Stepwise replacements in an antibody Fv against a DUF4248 protein

The target was a DUF4248 domain-containing protein from Bacteroidota, possibly a single domain of it: MNTQNLTVKRPITIRPASIKELADMYEMDRKTMARWLKPHVERIGERIGWYYNVRQMEIIFEVLGFPPCMDNP

The starting Fv, numbered sequentially along each of its heavy and light chains, was: VH: DVQLVESGGGLVQPGGSRKLSCAASGFTFSSYEMHWVRQAPEMGLEWVAYISKSGRMKYYGDTVKGRFTISRDNPKNTLFLQMTSLRSEDTAMYYCARDNDSDDDSLLPMDYWGQGTSVTVSS VL: NIMLTQSPSSLAVSAGERVTMSCKSTQSLLFEEDNKNLLAWYQQKPGQSPKLLIYWASTRDSGVPDRFTGSGSGTDFTLTINSVQPEDLAVYYCHQYLFLGTFGGGTKLEIK

The two are predicted to dock like this:
């Protein structure tokens, strides 16, 4: 995409996150977060170690929408 | 005893707006996720909307997304459904329902439902 | 999204008969961490709100009679009523609560 023709006020920063950090972002407990991610595991992929990488986080936000702290204006 | 009492239904014209309320009592309202579920006349149950304990996470069924807004006022123990751009297919009994209290990680479904409030969208 | 298909859509039986109804999910409802299927059954009697009957696919809610039995795992689930009573006249809905809860279309039970 040519972003030079768009006004971008505040880019959304996506960082790797543990499932606990992700649960905190969505304001749910860890088990509920795991439950909500489960149906999407084929698209998201499994964690490597204890974290979802940036690509996995992008997919999570696509399937669940952005959490409150990252609402897209 | 747990009680959920819906109100605000009635007759409305297509394209109109209506705000439903659900008054909760008998439990710590702010500790529970909440839902709206509807049932068109002689039809099955359709999940409409979800709201988190804080009120900041919200999800909607595909048939209402963009037209309905769920909200809550935790100090007043009240759940809301703001409906806009109403269509004849939105005619239904609207129930509020209490979801799982996850403090004990019990993984339980909706356990208590209100009596419902009827919305009729008719020209 | 997770879709639930119930069958049959309706049936009629005499009191005392055994009834079986099916619910099929487009995705597994097994939450492996807890080894629980997040499938519930609701009973809705005429003119009433839905009442929780079964959760975790096979666990009866408090006060639900023993004649109601839930079974199944993964994508295939069954509600059985061993000896149907006149008060069991209702529509029975399956409901998944793994993600953004959805309902099956319902099975209407009539007593002859």
């Amino acid at each position: 995409m040519n972003t030079q023709n768009l006004t971008v006020k505040r880019p959304i920063t996506i960082r790797p996150a543990s499932i606990k950090e992700l649960a905190d972002m969505y304001e749910m407990d860890r088990k509920t977060m795991a439950r909500w991610l489960k149906p999407h595991v084929e698209r998201i992929g499994e964690r490597i170690g204890w974290y979802y990488n940036v690509r996995q986080m992008e997919i999570i936000f696509e399937v669940l929408g952005f959490p409150p702290c990252m609402d897209n204006p | 005893d747990v009680q959920l009492v819906e109100s605000g239904g009635g007759l409305v014209q297509p394209g109109g707006s209506r705000k439903l309320s659900c008054a909760a009592s008998g439990f710590t309202f702010s500790s529970y996720e909440m839902h709206w579920v509807r049932q068109a006349p002689e039809m099955g149950l359709e999940w409409v909307a979800y709201i988190s304990k804080s009120g900041r996470m919200k999800y909607y069924g595909d048939t209402v997304k963009g037209r309905f807004t769920i909200s809550r006022d935790n100090p007043k123990n009240t759940l809301f459904l703001q409906m806009t751009s109403l269509r004849s297919e939105d005619t239904a009994m609207y129930y509020c329902a209490r979801d799982n209290d996850s403090d004990d990680d019990s993984l339980l479904p909706m356990d208590y439902w209100g009596q419902g409030t009827s919305v009729t969208v008719s020209s | 999204n997770i879709m639930l298909t119930q069958s049959p859509s309706s049936l009629a039986v005499s009191a005392g008969e055994r009834v079986t109804m099916s619910c099929k999910s487009t995705q597994s409802l097994l939450f492996e961490e807890d080894n629980k299927n997040l499938l519930a059954w609701y009973q809705q009697k005429p003119g009433q709100s839905p009442k929780l009957l079964i959760y975790w696919a096979s666990t009866r809610d408090s006060g639900v009679p023993d004649r109601f039995t839930g079974s199944g795992s993964g994508t295939d689930f069954t509600l059985t009523i061993n000896s149907v009573q006149p008060e069991d006249l209702a529509v029975y809905y399956c409901h998944q609560y793994l993600f953004l809860g959805t309902f099956g279309g319902g099975t209407k039970l009539e007593i002859k």

Every structure and outcome described here was computed, and nothing was measured in the laboratory.

Step 1. Relative to the starting design, our first template, heavy R56K was predicted to disfavor complex formation. In CDR-H2, heavy R56 had formed a salt bridge with target E27 and lain against both E27 and P68. With lysine, the model could not place the binder reliably. The positive charge was still there, so what mattered was probably arginine's reach or its flat guanidinium group, which can pair with a carboxylate while resting on a neighbor. We kept the template.

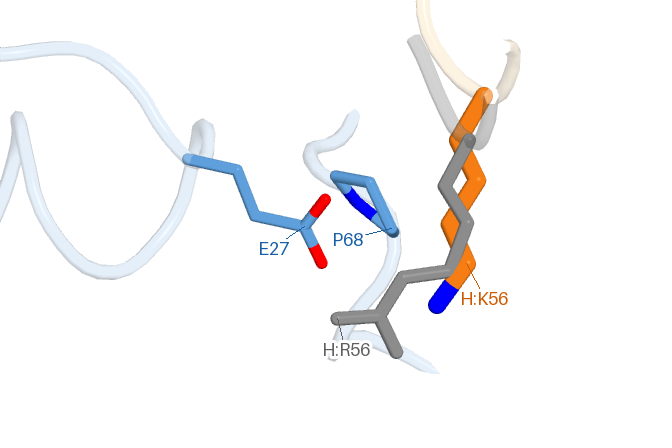
Heavy R56K with target E27 and P68, showing the old side chain in gray, the new one in orange and target residues in blue. Here and below, any dashes link polar atoms that lie close in one sampled model; the text follows the consensus of the predictions, so the two can differ.

Step 2. Heavy Y50G was expected to weaken the complex greatly. Heavy Y50, also in CDR-H2, had rested against W36, on a target helix, and the glycine variant had no dependable binding pose. Glycine removes the whole side chain and frees the backbone, so it may have cost both cover for the tryptophan and support for the loop. The tyrosine stayed.

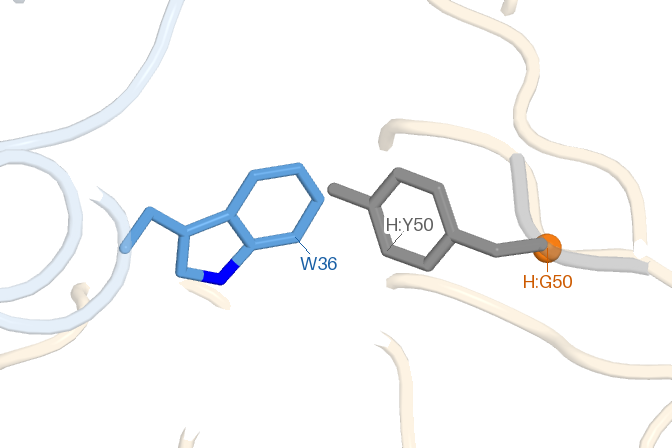
Heavy Y50G near target W36, with the variant laid onto the earlier design's pose.

Step 3. With heavy S52Y + light F99V, modelled engagement of the target waned sharply. Heavy S52 had made no lasting contact, whereas light F99, in CDR-L3, had touched target W36, P39, H40 and L64. The variant's position on the target was uncertain. Valine may have been too short to span that patch, or tyrosine may have crowded CDR-H2, and we could not separate the two. Neither was kept.

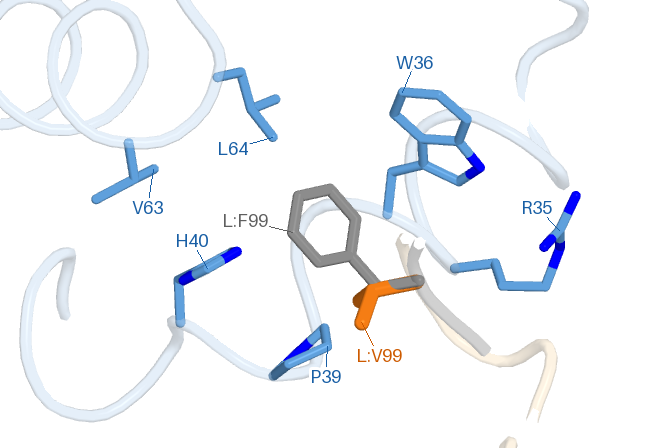
Light F99V, laid onto the earlier design's pose, with target residues including W36, P39, H40 and L64.

Step 4. For heavy S54T, predicted affinity was about flat. Serine and threonine both made a hydrogen bond to target E27, which suggested that this CDR-H2 site used the hydroxyl and tolerated an extra methyl. Elsewhere, light Q27 reached target P39, and heavy D105 no longer sat close to the like charge of target D29. These shifts brought no net gain, so the template stood.

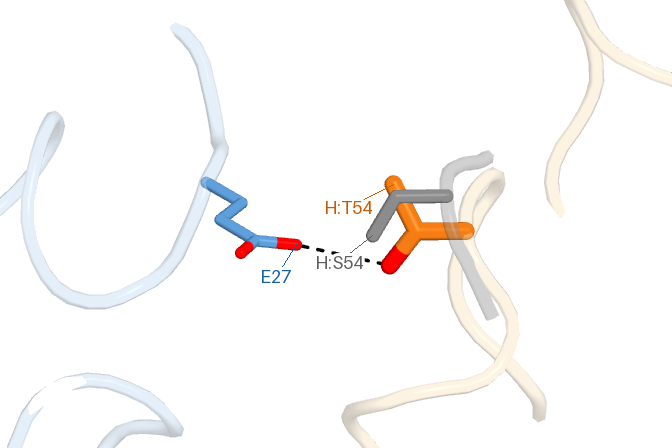
Heavy S54T beside target E27.

Step 5. Compared with the template, heavy Y59I seemed in the model to disfavor complex formation strongly. Heavy Y59, in CDR-H2, had leaned on target W36 and L64 and made a hydrogen bond to the backbone of L64. Isoleucine gave no trustworthy pose. It has neither a ring nor a hydroxyl, so it presumably could do neither job well, and we left it behind.

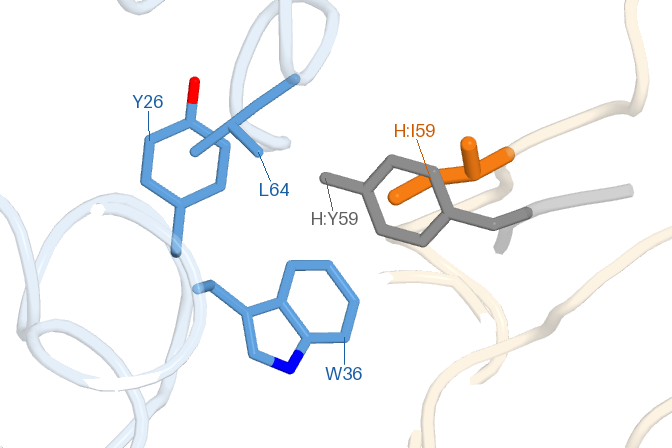
Heavy Y59I with target Y26, W36 and L64.

Step 6. Heavy S52N was expected to strengthen the complex. The serine had no consistent contact, and the asparagine only grazed target Y26 and E27. A slightly longer polar side chain might suit the surroundings of that glutamate, but such faint contacts did not really explain the gain. This variant became the template.

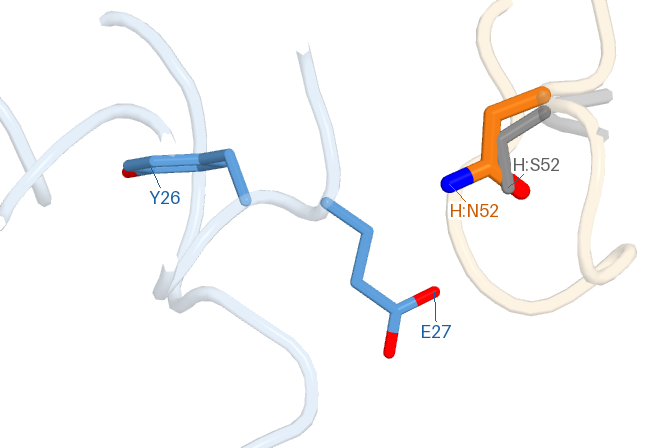
Heavy S52N next to target Y26 and E27.

Step 7. In the heavy L108Y variant, computed engagement persisted essentially unchanged. Neither leucine nor tyrosine at this CDR-H3 position held any contact with the target, although heavy M57 picked up one with target P67. The added ring apparently had nothing on the target to rest against, and we did not adopt it.

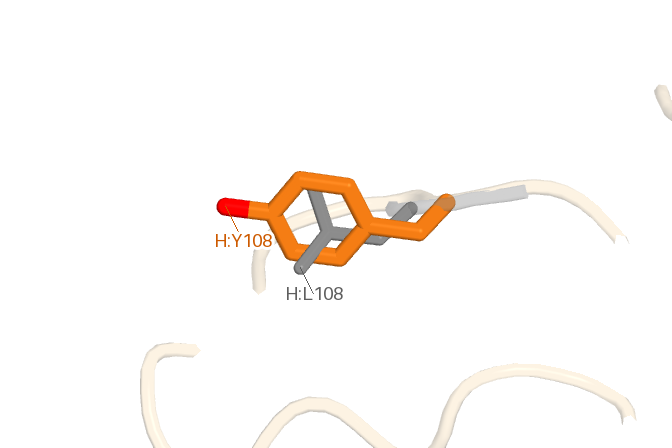
Heavy L108Y, with no target residue close enough to be drawn.

Step 8. For light D34Q + light F99L, predicted affinity fell steeply. Light D34, in CDR-L1, had lain against target K31 and formed a salt bridge with it, while light F99 had covered target W36, P39, H40 and L64. No reliable pose remained. Glutamine gave up the negative charge and leucine gave up the flat ring, and either loss could have been responsible. The template was retained.

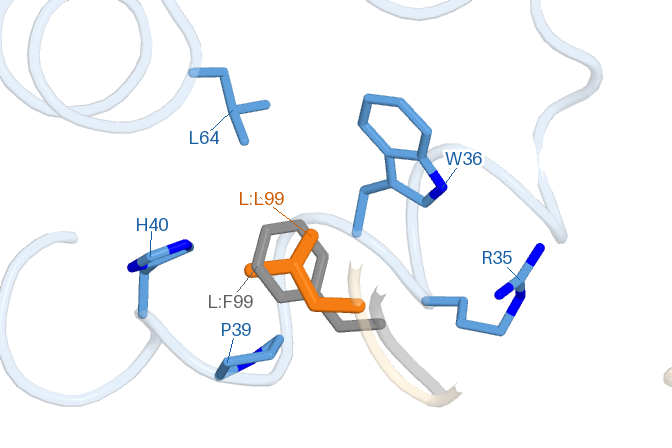
Light F99L with target R35, W36, P39, H40 and L64.

Step 9. Relative to the template, heavy Y59L was predicted to disfavor complex formation. Leucine still touched target W36, but both the packing on target L64 and the hydrogen bond to its backbone disappeared. Light L100 also lost its contact with W36. Taken with the isoleucine result, this suggested that a hydrophobic side chain alone could not stand in for tyrosine's length and hydroxyl. We kept the tyrosine.

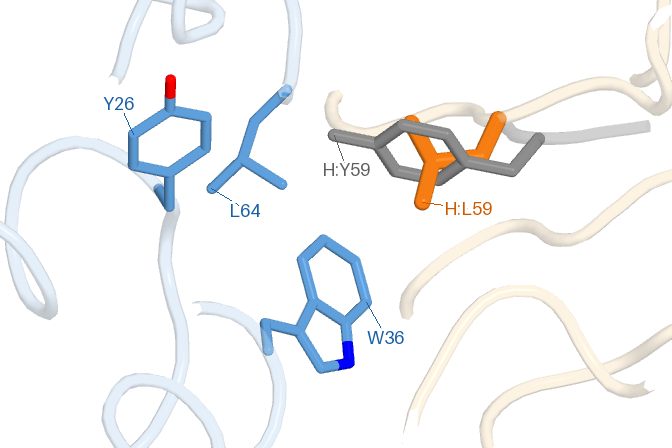
Heavy Y59L with target Y26, W36 and L64.

Step 10. Heavy D104K + light L98F was expected to strengthen the complex. In CDR-L3, light L98 had rested on target R35 and K38. Phenylalanine kept both contacts, extended to target P39 and showed a backbone hydrogen bond to R35, as leucine had in the starting design. Meanwhile, light L30 lost a backbone hydrogen bond to target K38, and light F31 left target A34. The broader ring offered a plausible explanation. However, the charge reversal at heavy 104, in CDR-H3, might have acted indirectly, even though neither residue there held on to the target. Both replacements entered the template.

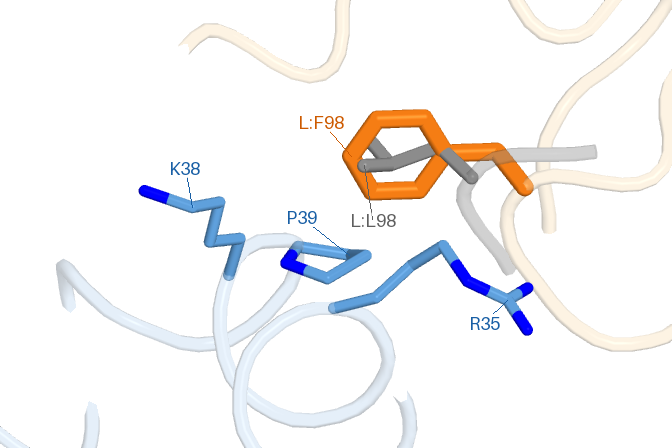
Light L98F with target R35, K38 and P39.

Step 11. With heavy R56F + light D34E, modelled engagement waned severely. The original residues had formed salt bridges, heavy R56 with target E27 and light D34 with target K31, and the variant could not be placed with confidence. Phenylalanine cannot pair with a glutamate, and the lysine result had already shown heavy 56 to be sensitive. The longer acid at light 34 might also have fitted poorly, but it was not tested alone. We discarded the pair.

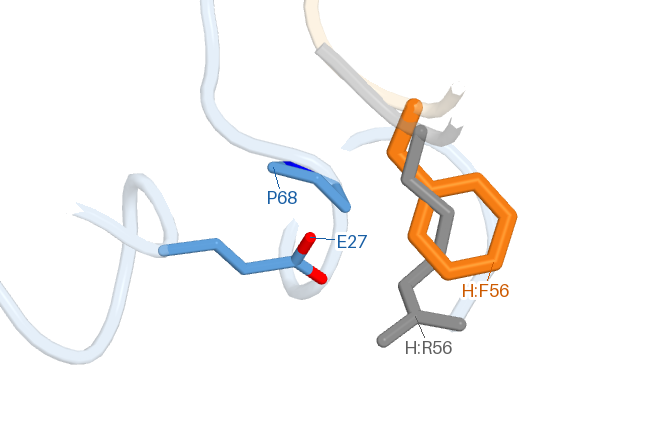
Heavy R56F with target E27 and P68.

Step 12. For light L38F, predicted affinity went up. This CDR-L1 position lay against target R35 both before and after. An aromatic face can stack on arginine's guanidinium group and cover more of the side chain, which may explain the advantage. Light F31 also regained target A34, while both it and heavy L107 lost contact with target K31. We carried the phenylalanine forward.

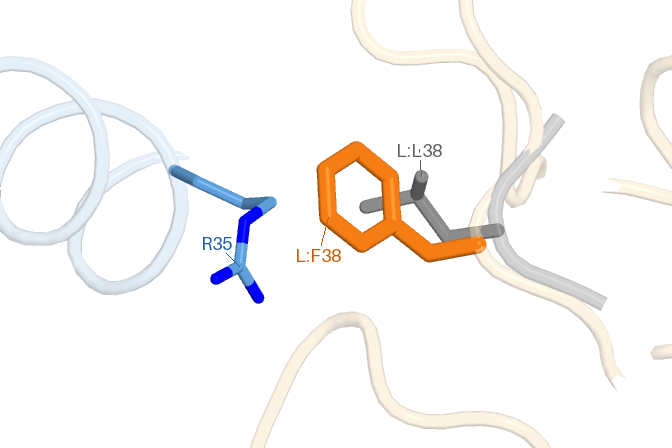
Light L38F against target R35.

Step 13. Relative to the template, light F99H + light G101S was predicted to favor complex formation. Histidine preserved the contacts with target W36 and P39, gave up target L64, and turned simple packing on target H40 into a hydrogen bond. A ring with polar nitrogens plausibly suited this partly polar patch. Light F31 also returned to target K31. Light 101 had no sustained contact as either glycine or serine, but serine might have steadied CDR-L3, so the credit could not be divided. The pair joined the template.

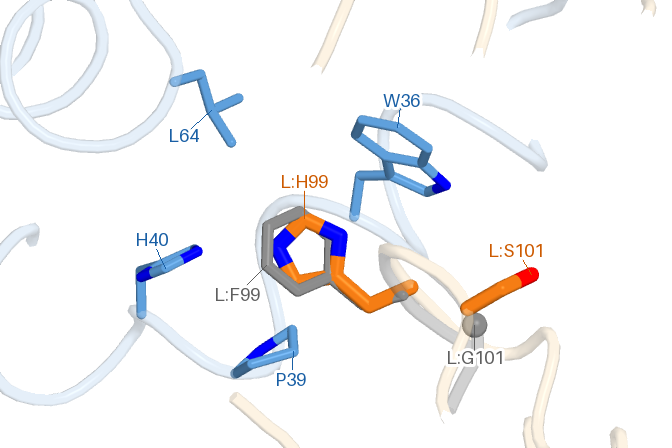
Light F99H + light G101S with target W36, P39, H40 and L64.

Step 14. Heavy N52S, a return to the original residue, was expected to weaken the complex. By now the asparagine made a hydrogen bond to target E27, but so did the serine that replaced it. The contacts therefore did not account for the difference, although the preference agreed with step 6. Asparagine stayed.

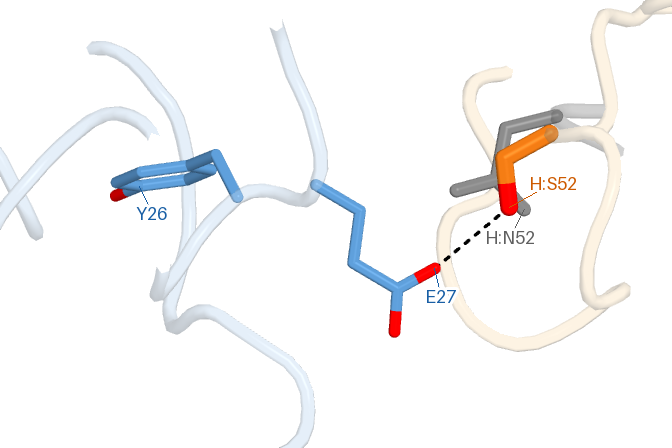
Heavy N52S next to target Y26 and E27.

Step 15. In the heavy S54R + heavy Y59L variant, computed engagement waned. Despite its complementary charge, arginine only brushed target E27, where serine had made a hydrogen bond. Leucine again kept target W36 and lost the bond to the backbone of target L64. Because heavy Y59L had been unfavorable on its own, we could not tell whether the arginine added any harm. Neither was adopted.

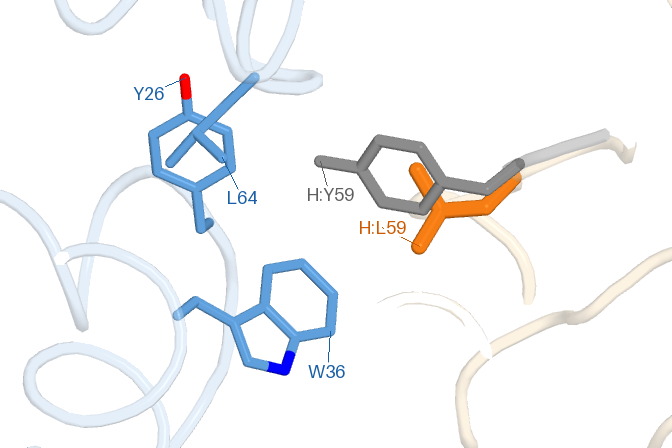
Heavy Y59L with target Y26, W36 and L64.

Step 16. For light F31A + light Y97Q, predicted affinity went down. In CDR-L1, light F31 had stretched across target K31, A34, R35 and K38, whereas alanine reached only R35. In CDR-L3, light Y97 had scarcely met target R35, and glutamine made a backbone hydrogen bond to it. Light E32 also gained a salt bridge with target K38. The lost aromatic cover on the helix probably outweighed these polar gains, though the replacements were not separated. The template stood.

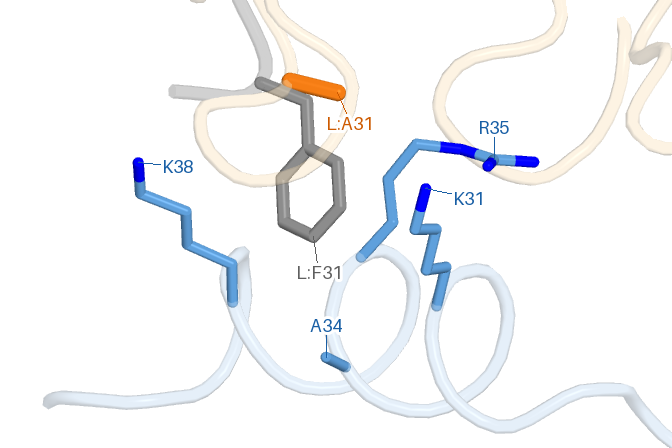
Light F31A with target K31, A34, R35 and K38.

Step 17. Compared with the template, heavy M57S + light H99S was predicted to disfavor complex formation strongly. Heavy M57, in CDR-H2, had nestled against target Y26 and P68, which serine hardly reached. At light 99, serine kept target W36 but lost P39 and the hydrogen bond to H40. Heavy Y59 also lost its bond to the backbone of target L64, while light Q27 gained a contact with target P39. Shortening both side chains probably left gaps at two separate patches, and we kept neither replacement.

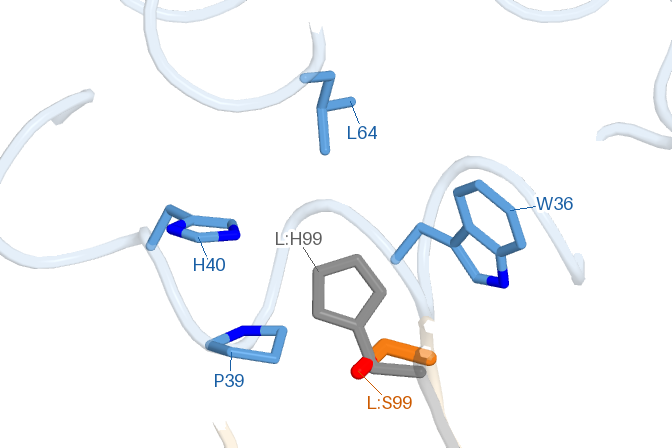
Light H99S with target W36, P39, H40 and L64.

The best design overall was thus the template from step 13, carrying heavy S52N + heavy D104K + light L38F + light L98F + light F99H + light G101S. It had a confidently modelled interface and was predicted to bind far better than the starting design.

Its sequence was: VH: DVQLVESGGGLVQPGGSRKLSCAASGFTFSSYEMHWVRQAPEMGLEWVAYINKSGRMKYYGDTVKGRFTISRDNPKNTLFLQMTSLRSEDTAMYYCARDNDSDKDSLLPMDYWGQGTSVTVSS VL: NIMLTQSPSSLAVSAGERVTMSCKSTQSLLFEEDNKNFLAWYQQKPGQSPKLLIYWASTRDSGVPDRFTGSGSGTDFTLTINSVQPEDLAVYYCHQYFHLSTFGGGTKLEIK

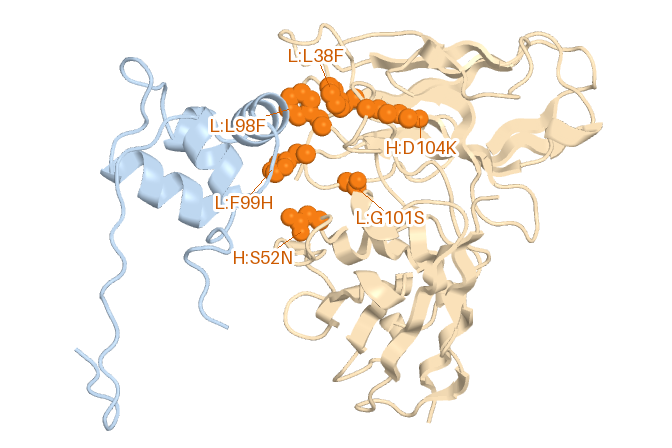
The whole final complex, with the target in pale blue, the binder in pale orange and the side chains that differ from the start as orange spheres.

So what did this target want? Around target E27, the predictions favored arginine at heavy 56, asparagine at heavy 52 and a small hydroxyl side chain at heavy 54, with heavy M57 covering target Y26 and P68. Around target W36, they favored light L100 as a retained contact and tyrosine at heavy 59, which also reached the backbone of target L64. Tyrosine at heavy 50 was preferred to glycine, although it made no steady contact in the final model.

Along the target stretch from K31 to P39, the predictions favored aromatic rings at light 31, 38 and 98, all meeting R35, with light D34 paired to K31. Light 99 fared best with a ring, especially histidine bonded to target H40, alongside light S101. The evidence for light 31, 34, 98, 99 and 101 and for heavy 57 and 104 came only from paired replacements. The predictions argued against shrinking the side chains that covered the target, trading interface rings for aliphatic groups, or disturbing the two salt bridges, even with a residue of the same charge.